Side-chain replacements in a minibinder against a DUF1694 domain-containing protein

The target is a DUF1694 domain-containing protein from Eubacteriales.

Target sequence: MSKSELEKALERGIYGAPELRREEIKKNLGCFRERVLKALTKKQILEPGTYKEILDAILDPRAKRLVITNDVQLSFAMDYINLAHKNKVEFTLVDGHDYSGDIGLVVVSDTAVDIENIFVTQGSS

Starting binder sequence: QPFGSRPATLKGQYEQIKDFILDLDEESKKISEKYAKYFKEQIKKTDGNLKKIEKVLIEVNRVMN

Here is the predicted structure of the unmutated complex.
């Protein structure tokens, strides 16, 4: 197995290494990757409007929490927070300096959902 | 593609957060009157400052769970 293939397997946490689990959690705002229903990048949070894919994730019966980084001003996330609250999904703010990567918010479950693609594809039209 | 609109001004963003806290306040009146007074007093202390009311929302959410 090449170093690249080993690194990919370790990034997915397939072998259960504690360091790789910790890195995956840091990339997902302190959440297990397998519990993430949908994610937005910090840049996407700053965009005008509200991504429908996040509403769809909040409406999923498995959704339990909306987790948001404080790296993004809270006012930019208020529409997502409102949607979560109206649908009995609580929000949690986490300190961005404890985390890494581009993800700025996630909708998560209490259980594994194993969604392969958690990112929103940006529409051009 | 994103849908809807977000308030474009600092005042609009402040008002959105204030309204959210007031919605929580209405829920809390069903539980305890002390929360109703607490939320309103915290909002008054922000004096229209967006960063201050953002901090109030974080604290109120922690208190409510």
């Amino acid at each position: 197995m090449s170093k690249s293939e080993l690194e990919k397997a370790l990034e997915r946490g397939i072998y259960g290494a504690p360091e790789l689990r910790r890195e995956e959690i840091k990339k997902n705002l302190g959440c297990f990757r397998e519990r993430v229903l949908k994610a937005l990048t910090k840049k996407q949070i700053l965009e005008p409007g509200t991504y429908k894919e996040i509403l769809d994730a909040i409406l999923d019966p498995r959704a339990k929490r909306l987790v948001i980084t404080n790296d993004v001003q809270l006012s930019f996330a208020m529409d997502y927070i409102n949607l979560a609250h109206k649908n009995k999904v609580e929000f949690t703010l986490v300190d961005g300096h404890d985390y890494s990567g581009d993800i700025g918010l996630v909708v998560v479950s209490d259980t594994a959902v194993d969604i392969e693609n958690i990112f929103v594809t940006q529409g051009s039209s | 593609q994103p849908f809807g609109s977000r308030p474009a001004t600092l005042k609009g963003q402040y008002e959105q957060i204030k309204d959210f806290i007031l919605d929580l306040d209405e829920e809390s009146k069903k539980i305890s009157e002390k929360y109703a007074k607490y939320f309103k007093e915290q909002i008054k202390k922000t004096d229209g400052n967006l960063k201050k009311i953002e901090k109030v929302l974080i604290e109120v959410n922690r208190v409510m769970n």

Every structure and outcome described here is a prediction, and none rests on a binding measurement.

The first round introduces Arg6Leu + Ile17Gln into the binder, a pair computed to be unfavorable. Position 6 lies in the N-terminal loop and position 17 in helix 1. Neither the starting design nor the variant can be placed reliably on the target, so contacts offer no explanation. The starting design is retained.

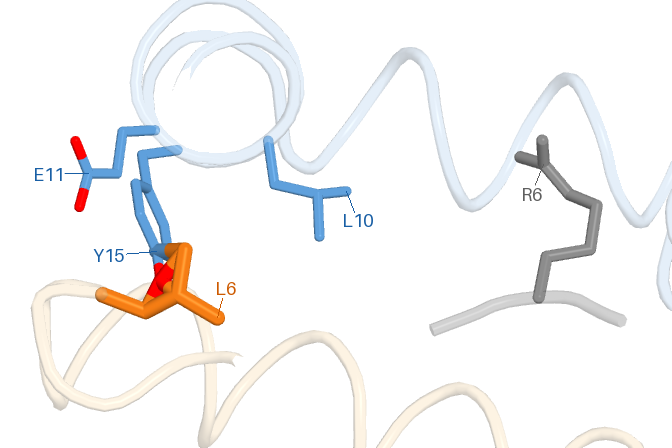
Arg6Leu near target Leu10, Glu11 and Tyr15, with the old binder laid onto the new pose (old side chain gray, new one orange, target residues blue). In every panel, a dashed line is a polar contact in that particular model; the description keeps to bonds found in a majority of the models.

With Gln16Tyr + Asn65Gln, the modelled interface improves greatly, and a defined binding mode emerges. Tyr16, in helix 1, rests against target Met78 and hydrogen-bonds to target Asp79, a double role suited to an aromatic ring bearing a hydroxyl. The C-terminal Gln65 hydrogen-bonds to the target's Thr92 and Phe91 backbone. Either replacement may contribute, and both enter the best design so far.

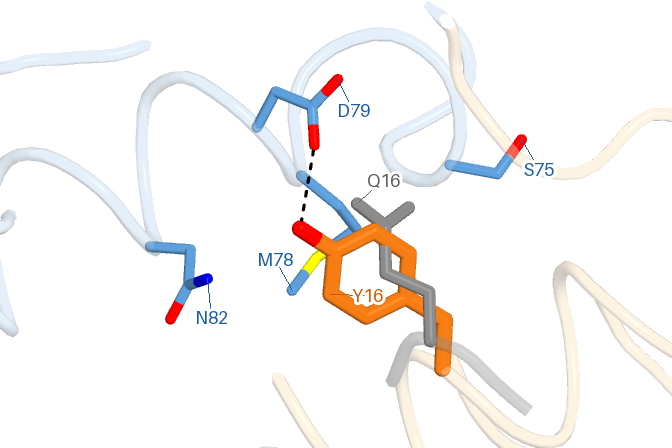
Gln16Tyr beside target Ser75, Met78, Asp79 and Asn82.

Phe3Ser + Asn49Asp, both in loops, brings a predicted gain and is carried forward. Phe3 lies against the target's Thr50, Tyr51, Lys52 and Leu55, whereas Ser3 has no lasting partner; binder position 49 has none in either form. The contacts do not explain the gain, but the aromatic packing appears dispensable.

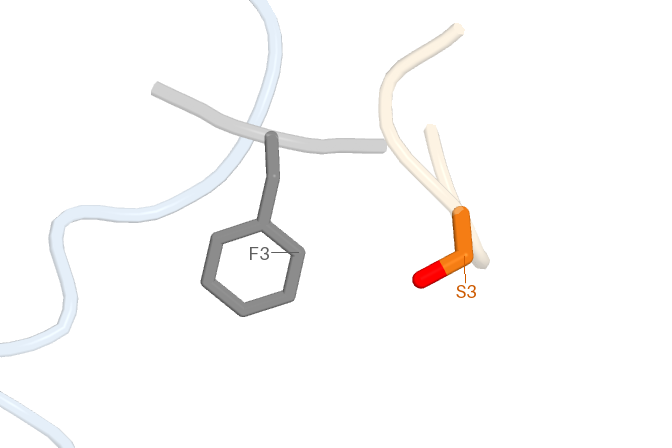
Phe3Ser, with the old binder laid onto the new pose and no target residue close enough to draw.

The next round, Lys18Arg + Asp23Glu, is computed to be favorable and is also kept. Both helix 1 replacements preserve charge, and neither position engages the target before or after. The benefit may be indirect, since glutamate generally suits a helix better than aspartate.

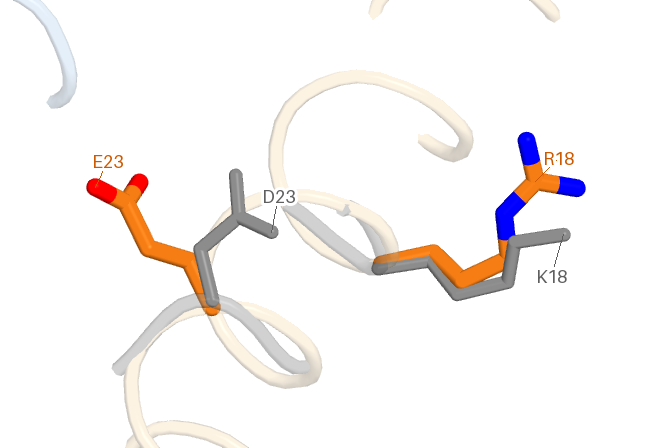
Lys18Arg + Asp23Glu, with no target residue within drawing range.

Gln13Asn + Glu54Ser produces a large predicted loss. Gln13, in helix 1, hydrogen-bonds to target Ser75, while Glu54, in helix 3, bonds to the backbone of target Leu74 and Ser75. The shorter side chains only graze this patch, suggesting that reach matters. Binder Arg6 also loses its hold on the target's Ile45, Glu47 and Phe76. The round-four design remains the best so far.

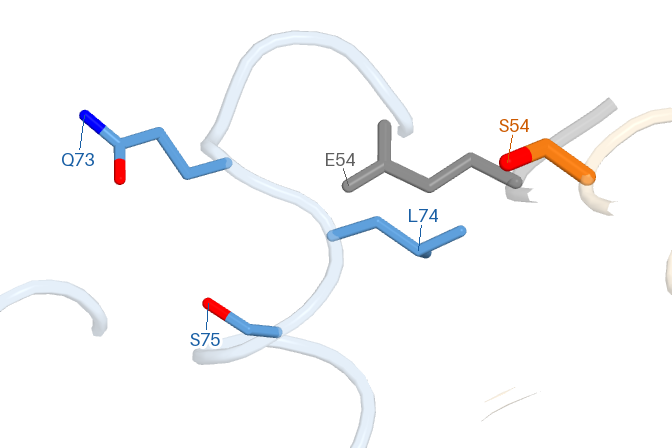
Glu54Ser beside target Gln73, Leu74 and Ser75.

Under Gln13Glu + Glu27Val, the modelled interface deteriorates sharply, and the binder's placement becomes uncertain. Glutamate matches the length of Gln13 but offers target Ser75 a charged group with no hydrogen-bond donor. Further along helix 1, valine cannot reproduce the bond from Glu27 to target His85. Either change could be responsible.

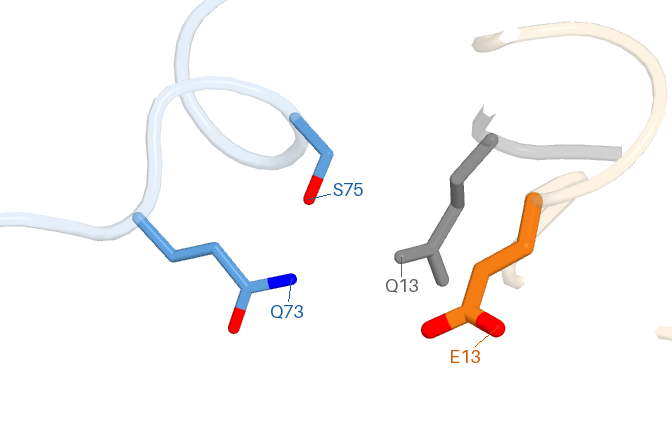
Gln13Glu near target Gln73 and Ser75, with the variant laid onto the earlier pose.

Glu27Leu + Glu54Gln is computed to be strongly unfavorable, leaving no dependable binding mode. Leucine cannot hydrogen-bond to target His85, and glutamine removes the charge facing the backbone of target Leu74 and Ser75. Carboxylates often suit the exposed amides at the start of a helix, so length alone may be insufficient at binder position 54.

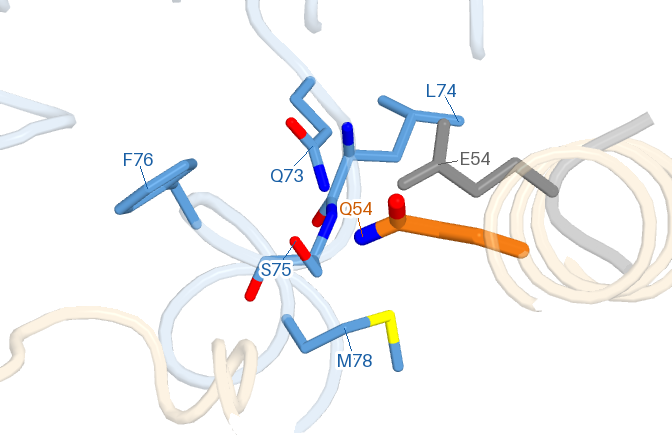
Glu54Gln near target Leu74, Ser75 and Phe76, superimposed on the earlier pose.

A large predicted loss follows Ser3Asp + Ser5Gly in the N-terminal loop. Ser3 only brushes target Gly49 and Thr50, and Asp3 makes no persistent contact. Gly5 actually forms a backbone hydrogen bond to target Asp79, which Ser5 scarcely reaches. These contacts do not account for the result; added charge or flexibility might.

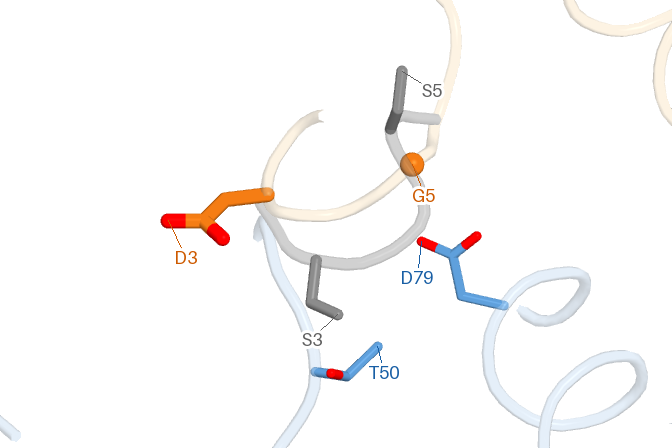
Ser3Asp + Ser5Gly with target Thr50 and Asp79.

In round nine, Phe20Tyr + Glu54Asp, the modelled interface deteriorates severely and is no longer well defined. Phe20, in helix 1, sits among the target's Met78, Ile81, Asn82, His85 and Phe91, where an added hydroxyl may be hard to bury. Aspartate retains the charge of Glu54 but may fall short of the target backbone.

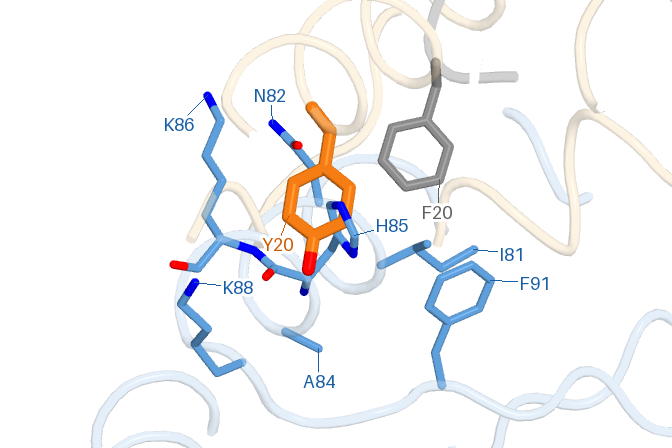
Phe20Tyr among target Ile81, Asn82, His85 and Phe91, superimposed on the earlier pose.

Gly4Leu + Gln16 in place of tyrosine (Tyr16Gln) is computed to be highly unfavorable. Gly4 has no regular target partner, whereas Tyr16 engages target Met78 and Asp79. Like the starting design, which also carries Gln16, the variant cannot be positioned with confidence. This supports a role for tyrosine, although the loop replacement may also matter.

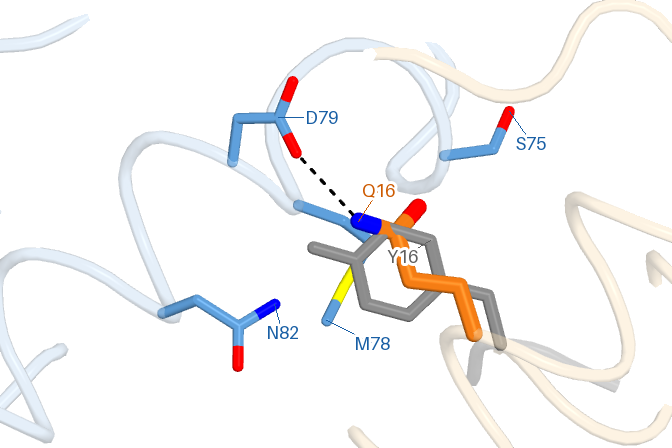
Tyr16Gln beside target Ser75, Met78, Asp79 and Asn82.

The helix 3 pair Leu57Val + Asn61Ile gives a large predicted loss and no reliable complex. Leu57 contacts target Met78 and Leu93, which the shorter valine may not reach. Asn61 hydrogen-bonds to the backbone of the target strand at Phe91 and Leu93, something the hydrocarbon side chain of isoleucine cannot do.

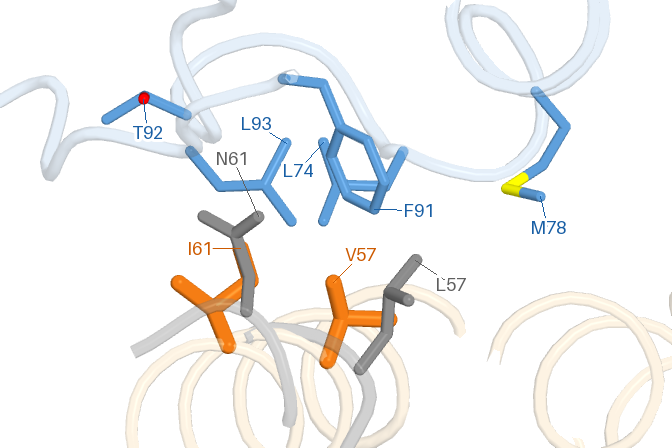
Leu57Val + Asn61Ile near target Met78, Phe91, Thr92 and Leu93, superimposed on the earlier pose.

With Tyr16Leu + Phe20Tyr, the modelled interface deteriorates greatly, and the binding mode is unresolved. Leucine might still cover target Met78 but cannot hydrogen-bond to target Asp79. The pair thus removes a hydroxyl that has a partner and adds one near the nonpolar Ile81 and Phe91 of the target, both plausible costs.

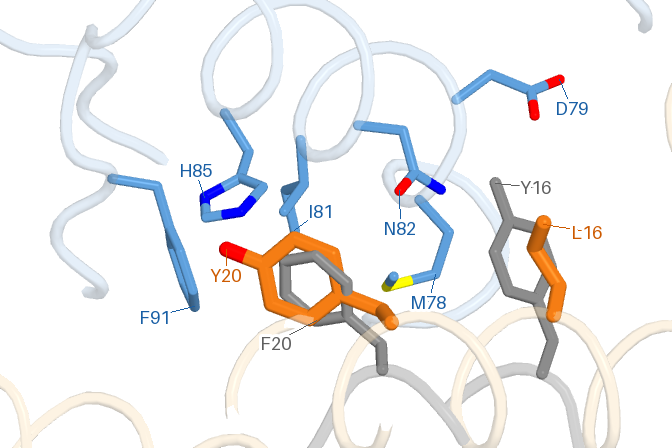
Tyr16Leu + Phe20Tyr with target Met78, Asp79, Ile81, His85 and Phe91.

Tyr16Arg + Gln65Asn results in a large predicted loss. Arg16 keeps the contact with target Met78, forms a salt bridge with target Asp79 and bonds to the target's Ser75 backbone, while helix 3 gains contacts nearby. However, Asn65 keeps the bond to the target's Phe91 backbone but lets go of its Thr92, and binder Leu57 and Asn61 lose interactions with the same strand. A new salt bridge apparently does not offset losing the ring and loosening the strand contacts.

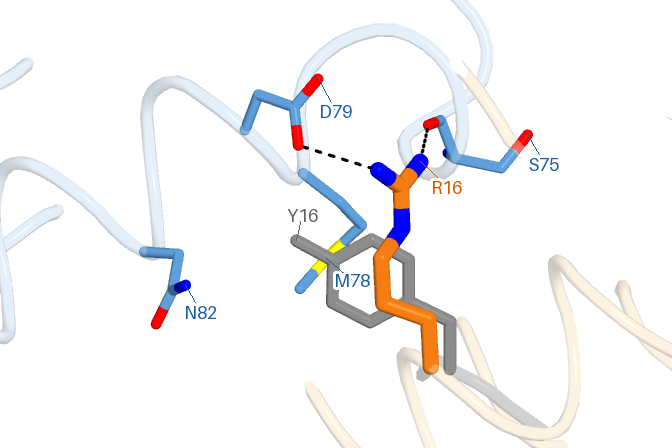
Tyr16Arg beside target Ser75, Met78, Asp79 and Asn82.

The loop replacements Gly4Pro + Ala8Pro are computed to be strongly unfavorable. Neither original residue holds the target, and of the prolines only Pro4 skims it, at Asp79. Between them, binder Arg6 trades its hydrogen bonds to the backbone of target Ile45 and Glu47 for one to target Asp79. The rigid prolines probably redirect the loop.

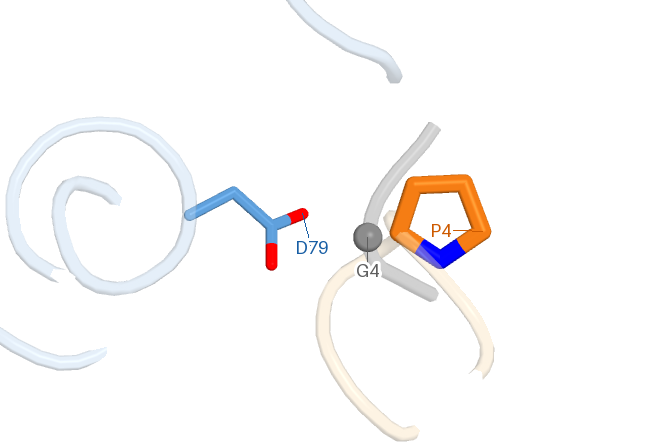
Gly4Pro near target Asp79.

Leu24Val + Gln65His leads to a steep predicted loss, with no trustworthy placement of the binder. Leu24, in helix 1, leans on target His85; valine is shorter and less suited to a helix. Histidine may be unable to match the geometry with which Gln65 bonds to target Phe91 and Thr92.

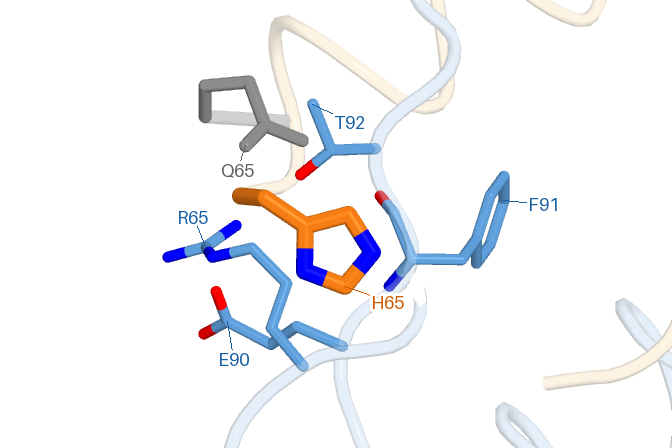
Gln65His near target Arg65, Glu90, Phe91 and Thr92, superimposed on the earlier pose.

After Gln13Ile + Ile17Thr, the modelled interface deteriorates markedly and loses its definition. Isoleucine cannot supply the hydrogen bond from Gln13 to target Ser75, and threonine offers less nonpolar surface where Ile17 meets target Ser75 and Met78. These neighboring helical turns seem to prefer their original polar and nonpolar pattern.

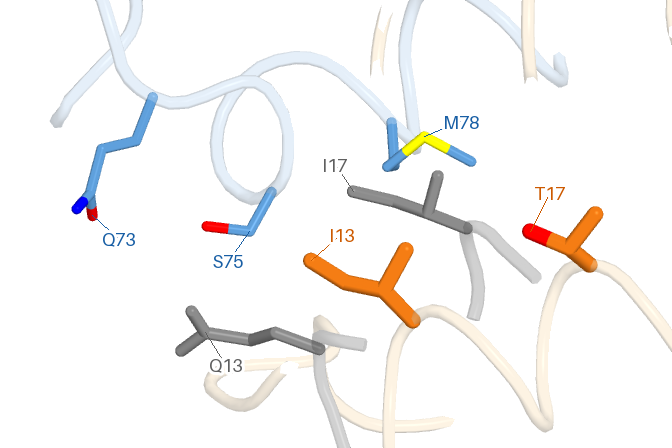
Gln13Ile + Ile17Thr with target Gln73, Ser75 and Met78.

Asp25Leu + Thr46Ser yields a predicted gain and displaces the round-four design as the best so far. Neither position, in helices 1 and 2 respectively, has a steady target partner before or after, but binder Lys30 gains a salt bridge to target Glu90. Leucine's greater helix propensity may help indirectly, although the two replacements are not separated.

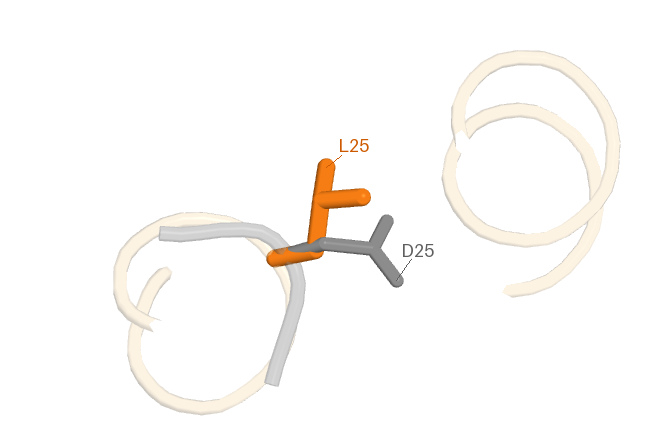
Asp25Leu, with no target residue near enough to be shown.

On this background, Ile17Asn + Phe20Tyr is computed to be highly unfavorable, and the binder finds no convincing position. Ile17 and Phe20 both cover target Met78, with Phe20 extending to target Ile81, His85 and Phe91. Making both side chains more polar probably disrupts this largely hydrophobic cluster.

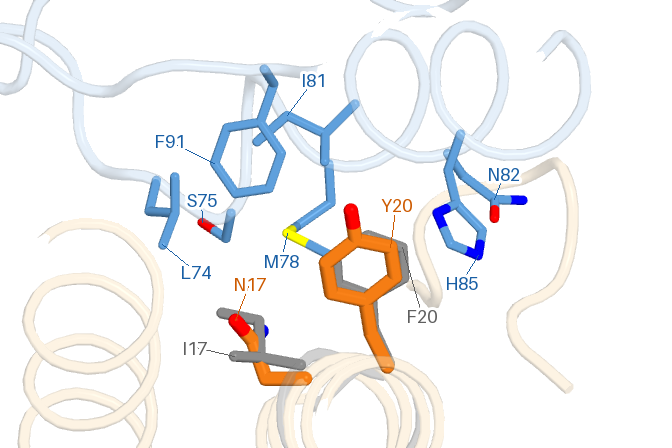
Ile17Asn + Phe20Tyr with target Ser75, Met78, Ile81, His85 and Phe91.

Leu50Asn + Asn61Tyr, in helix 3, causes a large predicted loss. Asn50 gives up the contact that Leu50 makes with target Ser75. Tyr61 lies against target Ile81 and Phe91 but lacks the asparagine's hydrogen bonds to the strand backbone. Binder Phe20 and Leu24 lose contact with target Phe91, and the Lys30 salt bridge disappears, suggesting that the bulky ring displaces its neighbors.

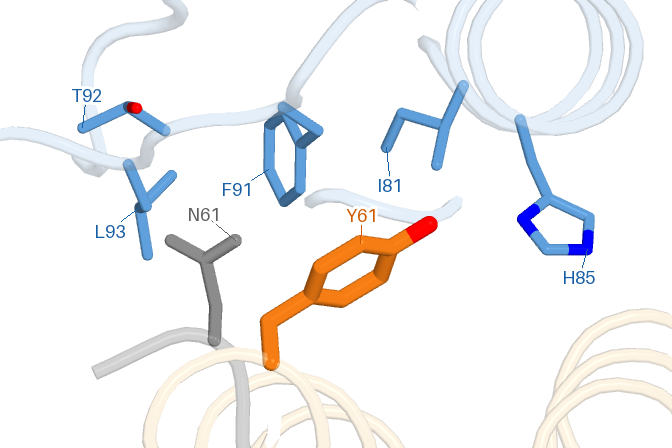
Asn61Tyr among target Ile81, His85, Phe91, Thr92 and Leu93.

The best design overall is that of round seventeen, which carries Phe3Ser + Gln16Tyr + Lys18Arg + Asp23Glu + Asp25Leu + Thr46Ser + Asn49Asp + Asn65Gln. It shows a large predicted gain over the start and a confidently modelled interface.

Final binder sequence: QPSGSRPATLKGQYEYIRDFILELLEESKKISEKYAKYFKEQIKKSDGDLKKIEKVLIEVNRVMQ

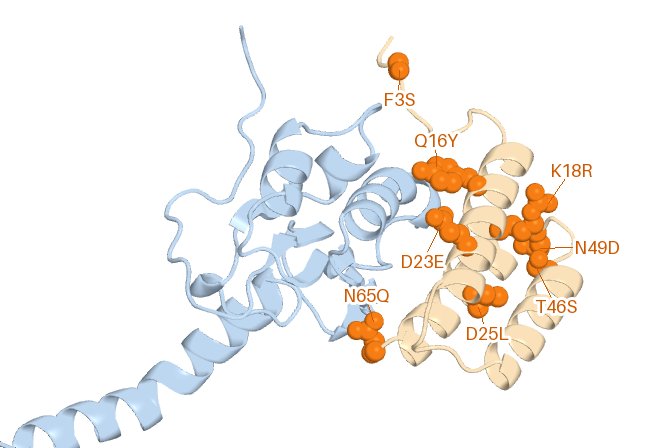
The final complex, with the target pale blue, the binder pale orange and side chains that differ from the start as orange spheres.

Because every replacement is tested in a pair, preferences at single positions remain inferences. The predictions favor a hydrophobic center, with binder Ile17, Phe20, Leu24 and Leu57 covering the target's Met78, Ile81, Phe91 and Leu93. Beside it, they favor tyrosine at binder position 16, which combines packing against target Met78 with a hydrogen bond to target Asp79.

Around this center, they favor polar side chains of the appropriate length: Gln13 and Glu54 at target Ser75, Glu27 at target His85, and Asn61 and Gln65 along the target strand from Phe91 to Leu93. At the margins, binder Lys30 pairs with target Glu90, and Arg6 reaches the target backbone from Ile45 to Glu47.

The predictions disfavor shortening these side chains or making the polar ones hydrophobic, adding polarity at binder positions 17 and 20, placing a bulky ring at 61, and flanking Arg6 with prolines. Once the interface is established, the further predicted gains come from replacements that leave its central residues intact.